Engineer: The target is a gamma-glutamylcyclotransferase family protein from a Myxococcales bacterium: MRLFVYGSLKRGYQHADELSGAHFLGAARTLDPAWLFQVDDYPALVFPSAQPGWLATPDPSAGPGYITGEVFEIGEVLLARLDRFEDVPQLYQRRIISVALEAGDRVLTSETYVMRAEQVEEFSQRGRVTRLPRRTW

The starting design is an 85-residue minibinder: SLTFEELLQYEPIRKYYREYIEILAELSENLGEKEFKEKAEEEREKFLKKLEEEGLGEFKDEVKKKLESNEDAVIKSMEEREENR

Structure prediction before any mutation:
């Protein structure tokens, strides 16, 4: 199975050890544009890329785009453990997306952790969306 | 012969497999490698016995192979975490 990670699970980031035993396949970007919001101190990847109604004035440099991350080959038990770590389905949900490896221009399908647009809107109403969206964590 | 992915079309196999995966995830969080191996083997044998009881014993060897592969991957993950301490 493949997993695309874009936050603290990336190599050299705070929780990279949660991927011990997984095989790094390479740096990648989402094939489709998405939003990458910050909720409190953690990222929220959101599809579709349409302008959210609660975002009053989009900064062109902070708009939706291709989100940078890393792809790993991972076993089902380790993925189930990561689901528990990510509080699936309450905080994040898993979704299959397409990603493009930066080396060799290869497109892969991969699991990733997302939030729903409605969920991030609710966080925004509570003042928990703390920065402008970006494309790299 | 059916692949393991095709075997998941059988509701009892899909249900028991999901339960097994969740149990292993929890065991891997709470146990060291030696105790994990012992408990994982117990859970594998329970699963295989349930297959026989459901009349699905002809798939036992293919299912066992998949379960052992999962367990080996977890053990490798544990060993790599130990190396990084």
């Amino acid at each position: 199975m493949r997993l695309f990670v874009y936050g603290s699970l990336k190599r050299g980031y705070q929780h990279a050890d949660e991927l011990s035993g997984a095989h790094f396949l390479g740096a990648a970007r989402t094939l489709d544009p998405a939003w990458l919001f910050q909720v409190d101190d953690y990222p929220a990847l959101v599809f579709p890329s349409a302008q959210p109604g609660w975002l009053a004035t989009p900064d062109p440099s902070a708009g939706p785009g291709y989100i940078t991350g890393e792809v790993f080959e991972i076993g089902e038990v380790l993925l189930a453990r990561l689901d528990r770590f990510e509080d699936v389905p309450q905080l994040y949900q898993r979704r299959i997306i397409s990603v493009a490896l930066e080396a060799g221009d290869r497109v892969l399908t991969s699991e990733t952790y997302v939030m729903r647009a409605e969920q991030v809107e609710e966080f925004s109403q509570r003042g928990r969306v703390t920065r402008l969206p970006r494309r790299t964590w | 012969s059916l692949t393991f992915e095709e075997l998941l079309q059988y509701e009892p196999i899909r249900k028991y497999y999901r339960e097994y995966i969740e149990i292993l995830a929890e065991l891997s969080e709470n146990l060291g490698e030696k105790e994990f191996k012992e408990k994982a083997e117990e859970e594998r044998e329970k699963f295989l016995k349930k297959l026989e009881e459901e009349g699905l014993g002809e798939f036992k060897d293919e299912v066992k192979k998949k379960l052992e592969s999962n367990e080996d991957a977890v053990i490798k993950s544990m060993e790599e975490r130990e190396e990084n301490r």

How does it sit?

Analyst: Its helices 2 and 4 lie against a target helix and nearby loops. Binder I21, L24, N70 and V74 surround target V77, and binder A25 rests on target A80 and R81. Binder Y17 and K66 engage target E76, while binder E29 pairs with target R84. The end of helix 4 hydrogen-bonds to the backbone around target S20 and G21. All structures and binding effects here are computed, not measured.

Engineer: The first trial changes the binder's S to E at position 77 and E to I at 80. What happens?

Analyst: Predicted affinity increases, making this the current lead. Both positions trade backbone hydrogen bonds for packing, E77 against target L78 and I80 against target G21. Covering this surface may be worth more than those bonds, though neither mutation is isolated.

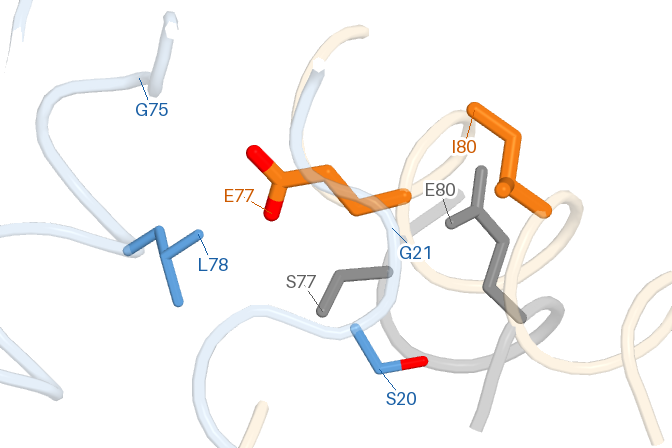
Positions 77 (S to E) and 80 (E to I), old side chains gray and new orange, with target S20, G21, G75 and L78 in blue. Here and below, any dashes link polar atoms that lie close in one sampled model; the discussion ignores those that don't recur across predictions.

Engineer: What about E to L at position 26 and I to L at 80?

Analyst: The pair is predicted to be neutral, so the lead stays. L26 makes fuller contact with target R84 and L80 still covers target G21, but binder R81 loses a hydrogen bond to target S20.

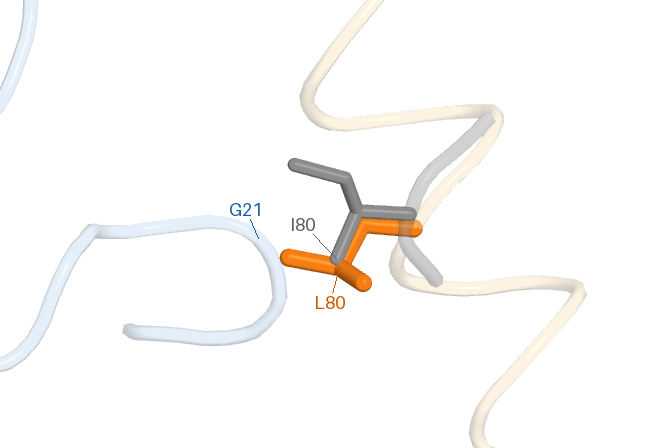
I to L at position 80, beside target G21.

Engineer: And L to Y at position 56?

Analyst: Predicted affinity holds level, and the mutation is dropped. Neither side chain has a lasting contact with the target.

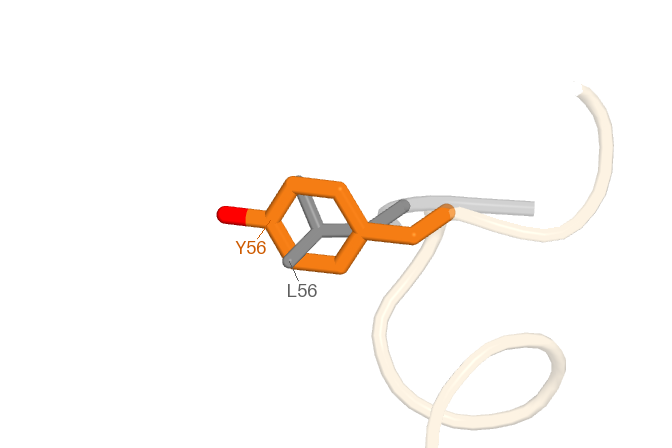
L to Y at position 56, with no target residue nearby.

Engineer: Next come S to F at position 28, N to H at 70, E to D at 77 and R to I at 81.

Analyst: Together they are predicted to be deleterious. F28 and H70 add packing along the target helix, but D77 shifts from target L78 to G21, and I81 only grazes target S20. Binder K66 also loses its salt bridge. The losses may outweigh the new packing.

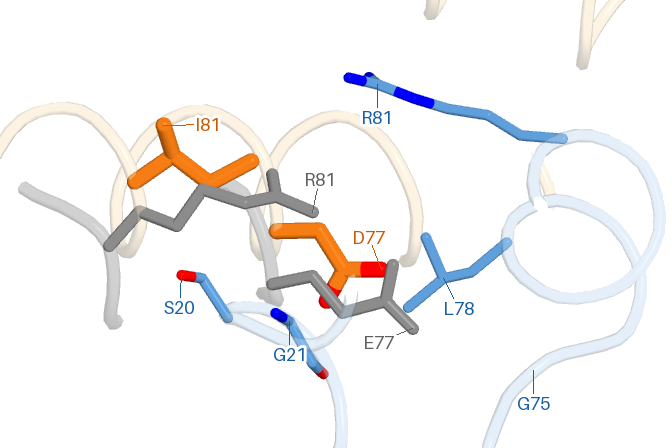
R to I at position 81 and E to D at 77, near target S20, G21 and L78.

Engineer: How about E to D at position 22, L to N at 24, E to M at 26 and E to D at 77?

Analyst: Predicted affinity decreases sharply, and no reliable binding arrangement emerges. Binder L24 lies against target V77 in the lead, so a polar asparagine may spoil a hydrophobic contact.

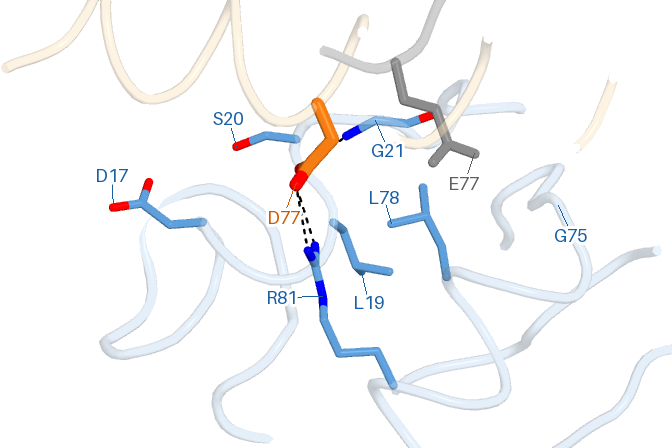
E to D at position 77, near target S20, G21, G75 and L78.

Engineer: Then E to R at position 22 with K to E at 66?

Analyst: Predicted affinity decreases. The binder sits differently: R22 forms a salt bridge with target D32, and position 66 swaps target E76 for R106. The charge reversals apparently suit another, poorer placement.

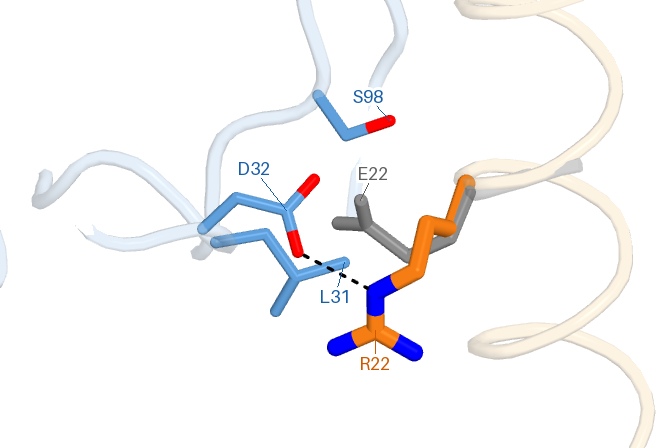
E to R at position 22, with the old binder overlaid on the new pose near target L31, D32 and S98.

Engineer: What do L to W at position 24 and I to H at 80 do?

Analyst: They are predicted to be strongly deleterious, and the binder cannot be placed with confidence. Tryptophan may fit target V77 poorly, or histidine may disturb the packing at target G21.

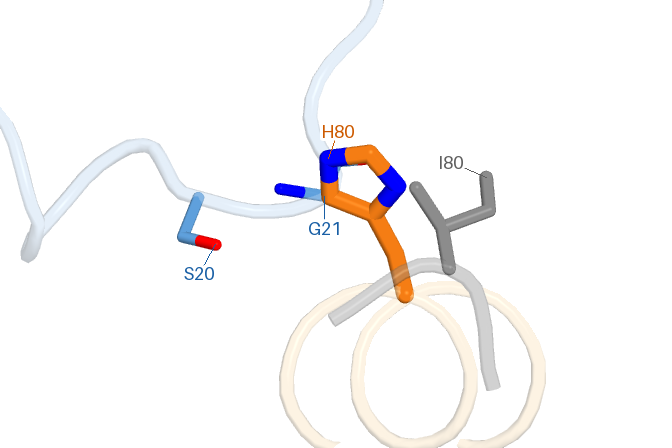
I to H at position 80, overlaid on the earlier pose beside target S20 and G21.

Engineer: And S to E at position 28 with E to G at 29?

Analyst: Predicted affinity is about the same, so neither is kept. Glycine gives up the salt bridge to target R84, but binder E22 and E26 take it over, and E28 pairs with target R81. The acidic partners seem able to substitute for one another.

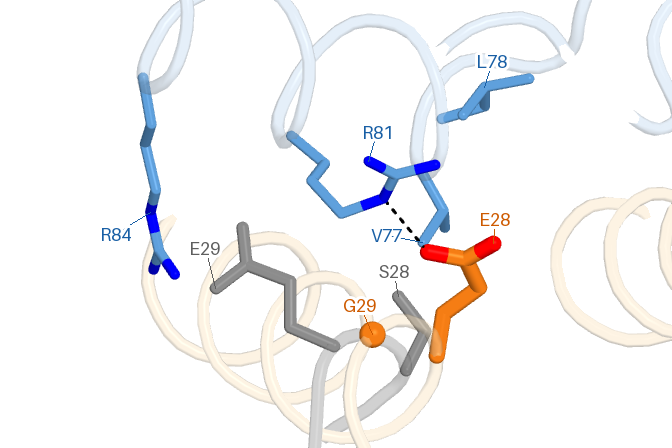
S to E at position 28 and E to G at 29, near target V77, L78, R81 and R84.

Engineer: What about A to M at position 73?

Analyst: This mutation is predicted to be beneficial and joins the current lead. Alanine has no steady contact, whereas the longer methionine reaches target G75, whose backbone also gains a hydrogen bond from binder E77. That seems to outweigh packing lost by binder I21 and A25.

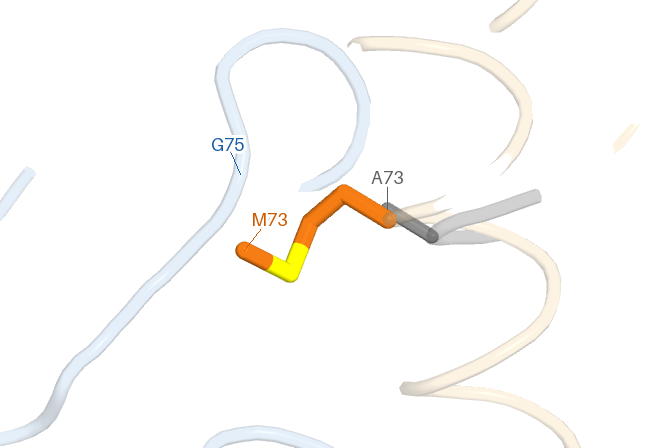
A to M at position 73, beside target G75.

Engineer: Next are K to A at position 37, K to E at 60, V to A at 74 and R to A at 81.

Analyst: Predicted affinity increases, and all four enter the current lead. Positions 37 and 60 have no steady target contact, and A74 still meets target V77. A81 keeps contact with target S20 while removing a positive charge near target R81. Less repulsion is a plausible cause, but the trial cannot assign credit.

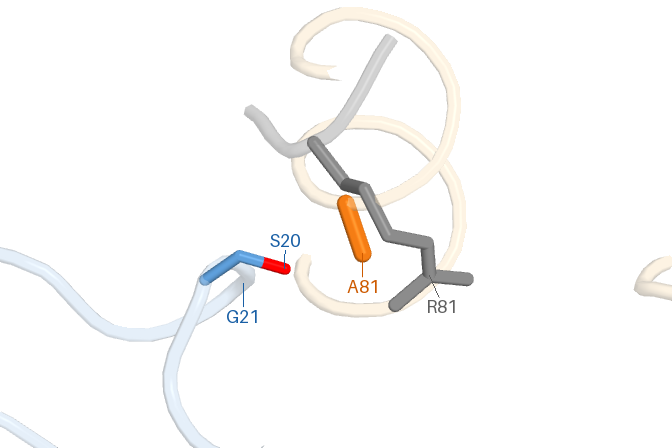
R to A at position 81, beside target S20 and G21.

Engineer: How do I to V at position 21 and L to R at 24 fare?

Analyst: A large decrease in predicted affinity follows, with no dependable pose. Binder I21 only brushes the target in the lead, so a charge beside hydrophobic target V77 is the likelier problem.

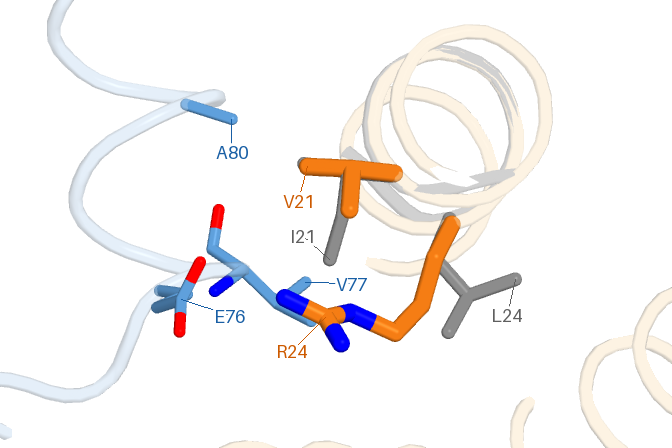
I to V at position 21 and L to R at 24, overlaid on the earlier pose near target E76, V77 and A80.

Engineer: And A to K at position 25?

Analyst: It is predicted to be deleterious. Lysine still touches target A80 and R81, but brings positive charge near target R84, which loses its salt bridge with binder E29. Binder S28 loses a backbone hydrogen bond too. Repulsion and crowding could both contribute.

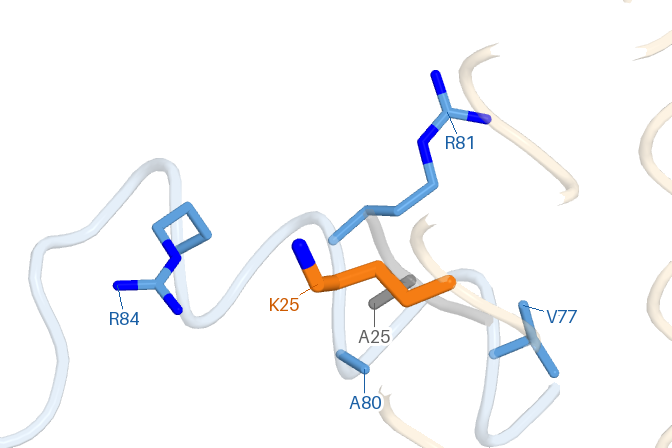
A to K at position 25, among target V77, A80, R81 and R84.

Engineer: What does S to E at position 69 do?

Analyst: It is predicted to be neutral and is left out. Neither residue engages the target consistently.

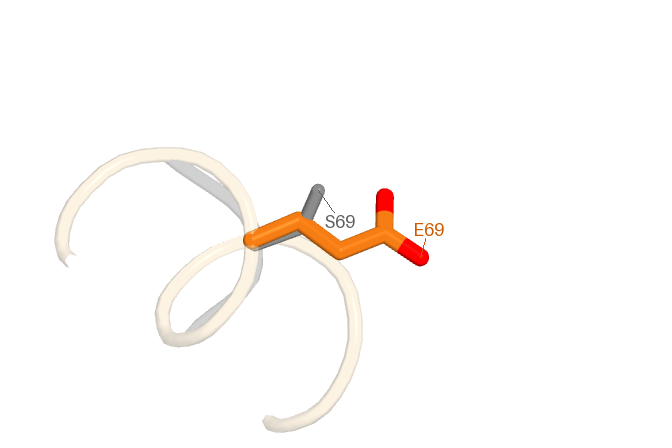
S to E at position 69, with no target residue nearby.

Engineer: Then L to Q at position 24, E to A at 26, N to F at 70 and A to H at 81?

Analyst: Predicted affinity decreases steeply. The lead's L24, E26 and A81 touch target V77, R84 and S20 respectively, but the variant has no trustworthy pose to compare. Losing L24 is again a suspect.

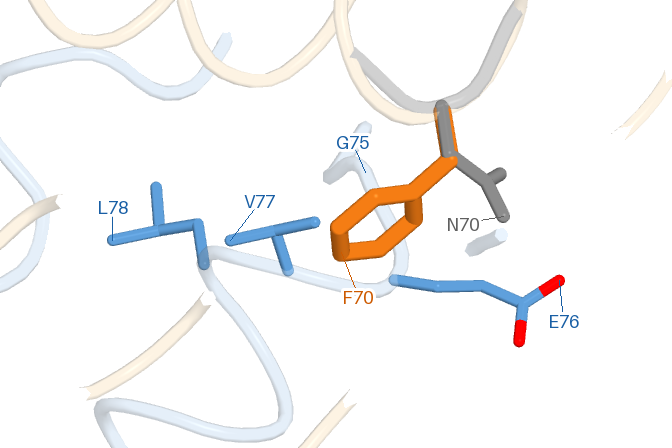
N to F at position 70, overlaid on the earlier pose near target G75, E76, V77 and L78.

Engineer: What about L to F at position 24 and A to W at 25?

Analyst: The pair is predicted to be highly deleterious, leaving the placement uncertain. Leucine and alanine lie against target V77, A80 and R81, where aromatic rings may simply lack room.

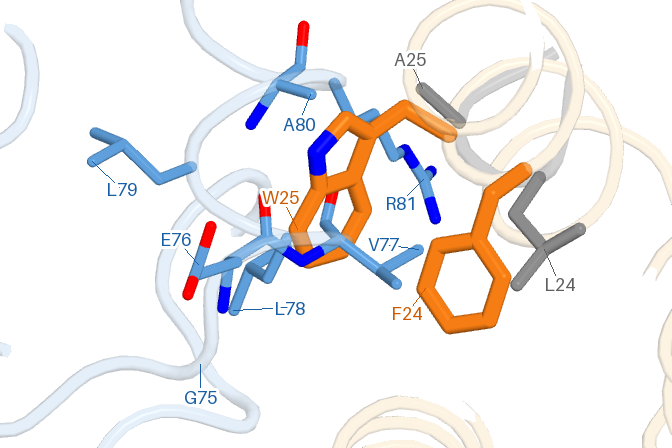
L to F at position 24 and A to W at 25, overlaid on the earlier pose near target V77, A80 and R81.

Engineer: And E to K at position 26 with K to E at 66?

Analyst: Predicted affinity hardly moves, and the lead stands. Target E76 loses its salt bridge to binder K66 and its hydrogen bond to binder Y17, while K26 sits by the like-charged target R84. Binder N70 gains packing against target E76, but the contacts do not really explain the tolerance.

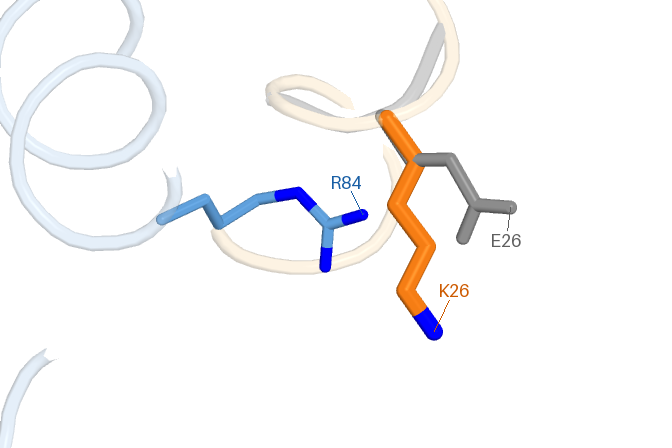
E to K at position 26, beside target R84.

Engineer: How about Y to F at position 17, E to N at 22, A to S at 25 and E to K at 77?

Analyst: Predicted affinity decreases greatly. F17 lacks the hydroxyl that bonds to target E76, and N22 stays out of contact. S25 exchanges its packing for hydrogen bonds to target R84. K77 loses the backbone bond to target G75 and brings positive charge near target R81. Several of these changes could share the blame.

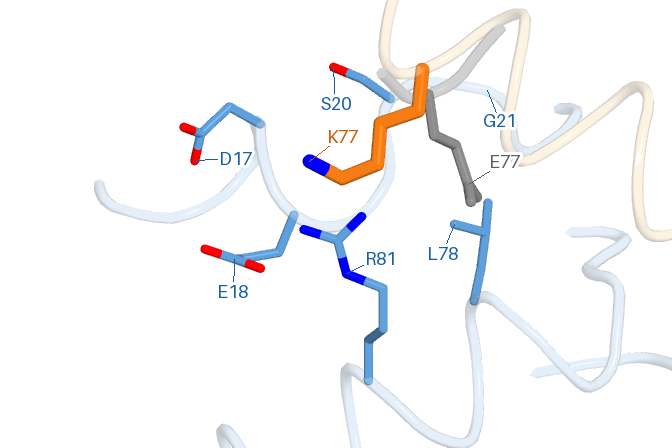
E to K at position 77, with the old binder overlaid on the new pose near target E18, S20, L78 and R81.

Engineer: Which design is best overall?

Analyst: The one carrying A37, E60, M73, A74, E77, I80 and A81, with predicted affinity far above the start and a confidently modelled interface: SLTFEELLQYEPIRKYYREYIEILAELSENLGEKEFAEKAEEEREKFLKKLEEEGLGEFEDEVKKKLESNEDMAIKEMEIAEENR

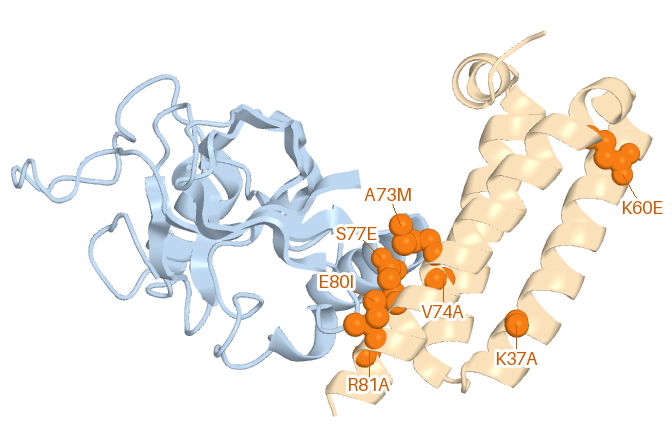
The final complex, target pale blue and binder pale orange, with side chains that differ from the start as orange spheres.

Engineer: So what does this target want from a binder?

Analyst: The predictions favor aliphatic side chains against the target helix: binder L24 and A74 at target V77, and a small A25 at target A80 and R81. They favor acidic residues such as binder E29 near target R81 and R84, with some freedom in placement. On helix 4, they favor methionine at 73, although its contact does not persist in the final model, along with E77 by target G75 and L78, isoleucine or leucine at 80, and an uncharged alanine at 81. Binder Y17 and K66 supply polar partners for target E76, though that salt bridge appears dispensable.

They disfavor lysine at binder position 25 and, less certainly, positive charge at 77 or 81, all near target arginines. Above all, they favor keeping L24: every polar, charged or aromatic replacement comes with a large predicted loss, though always alongside other mutations.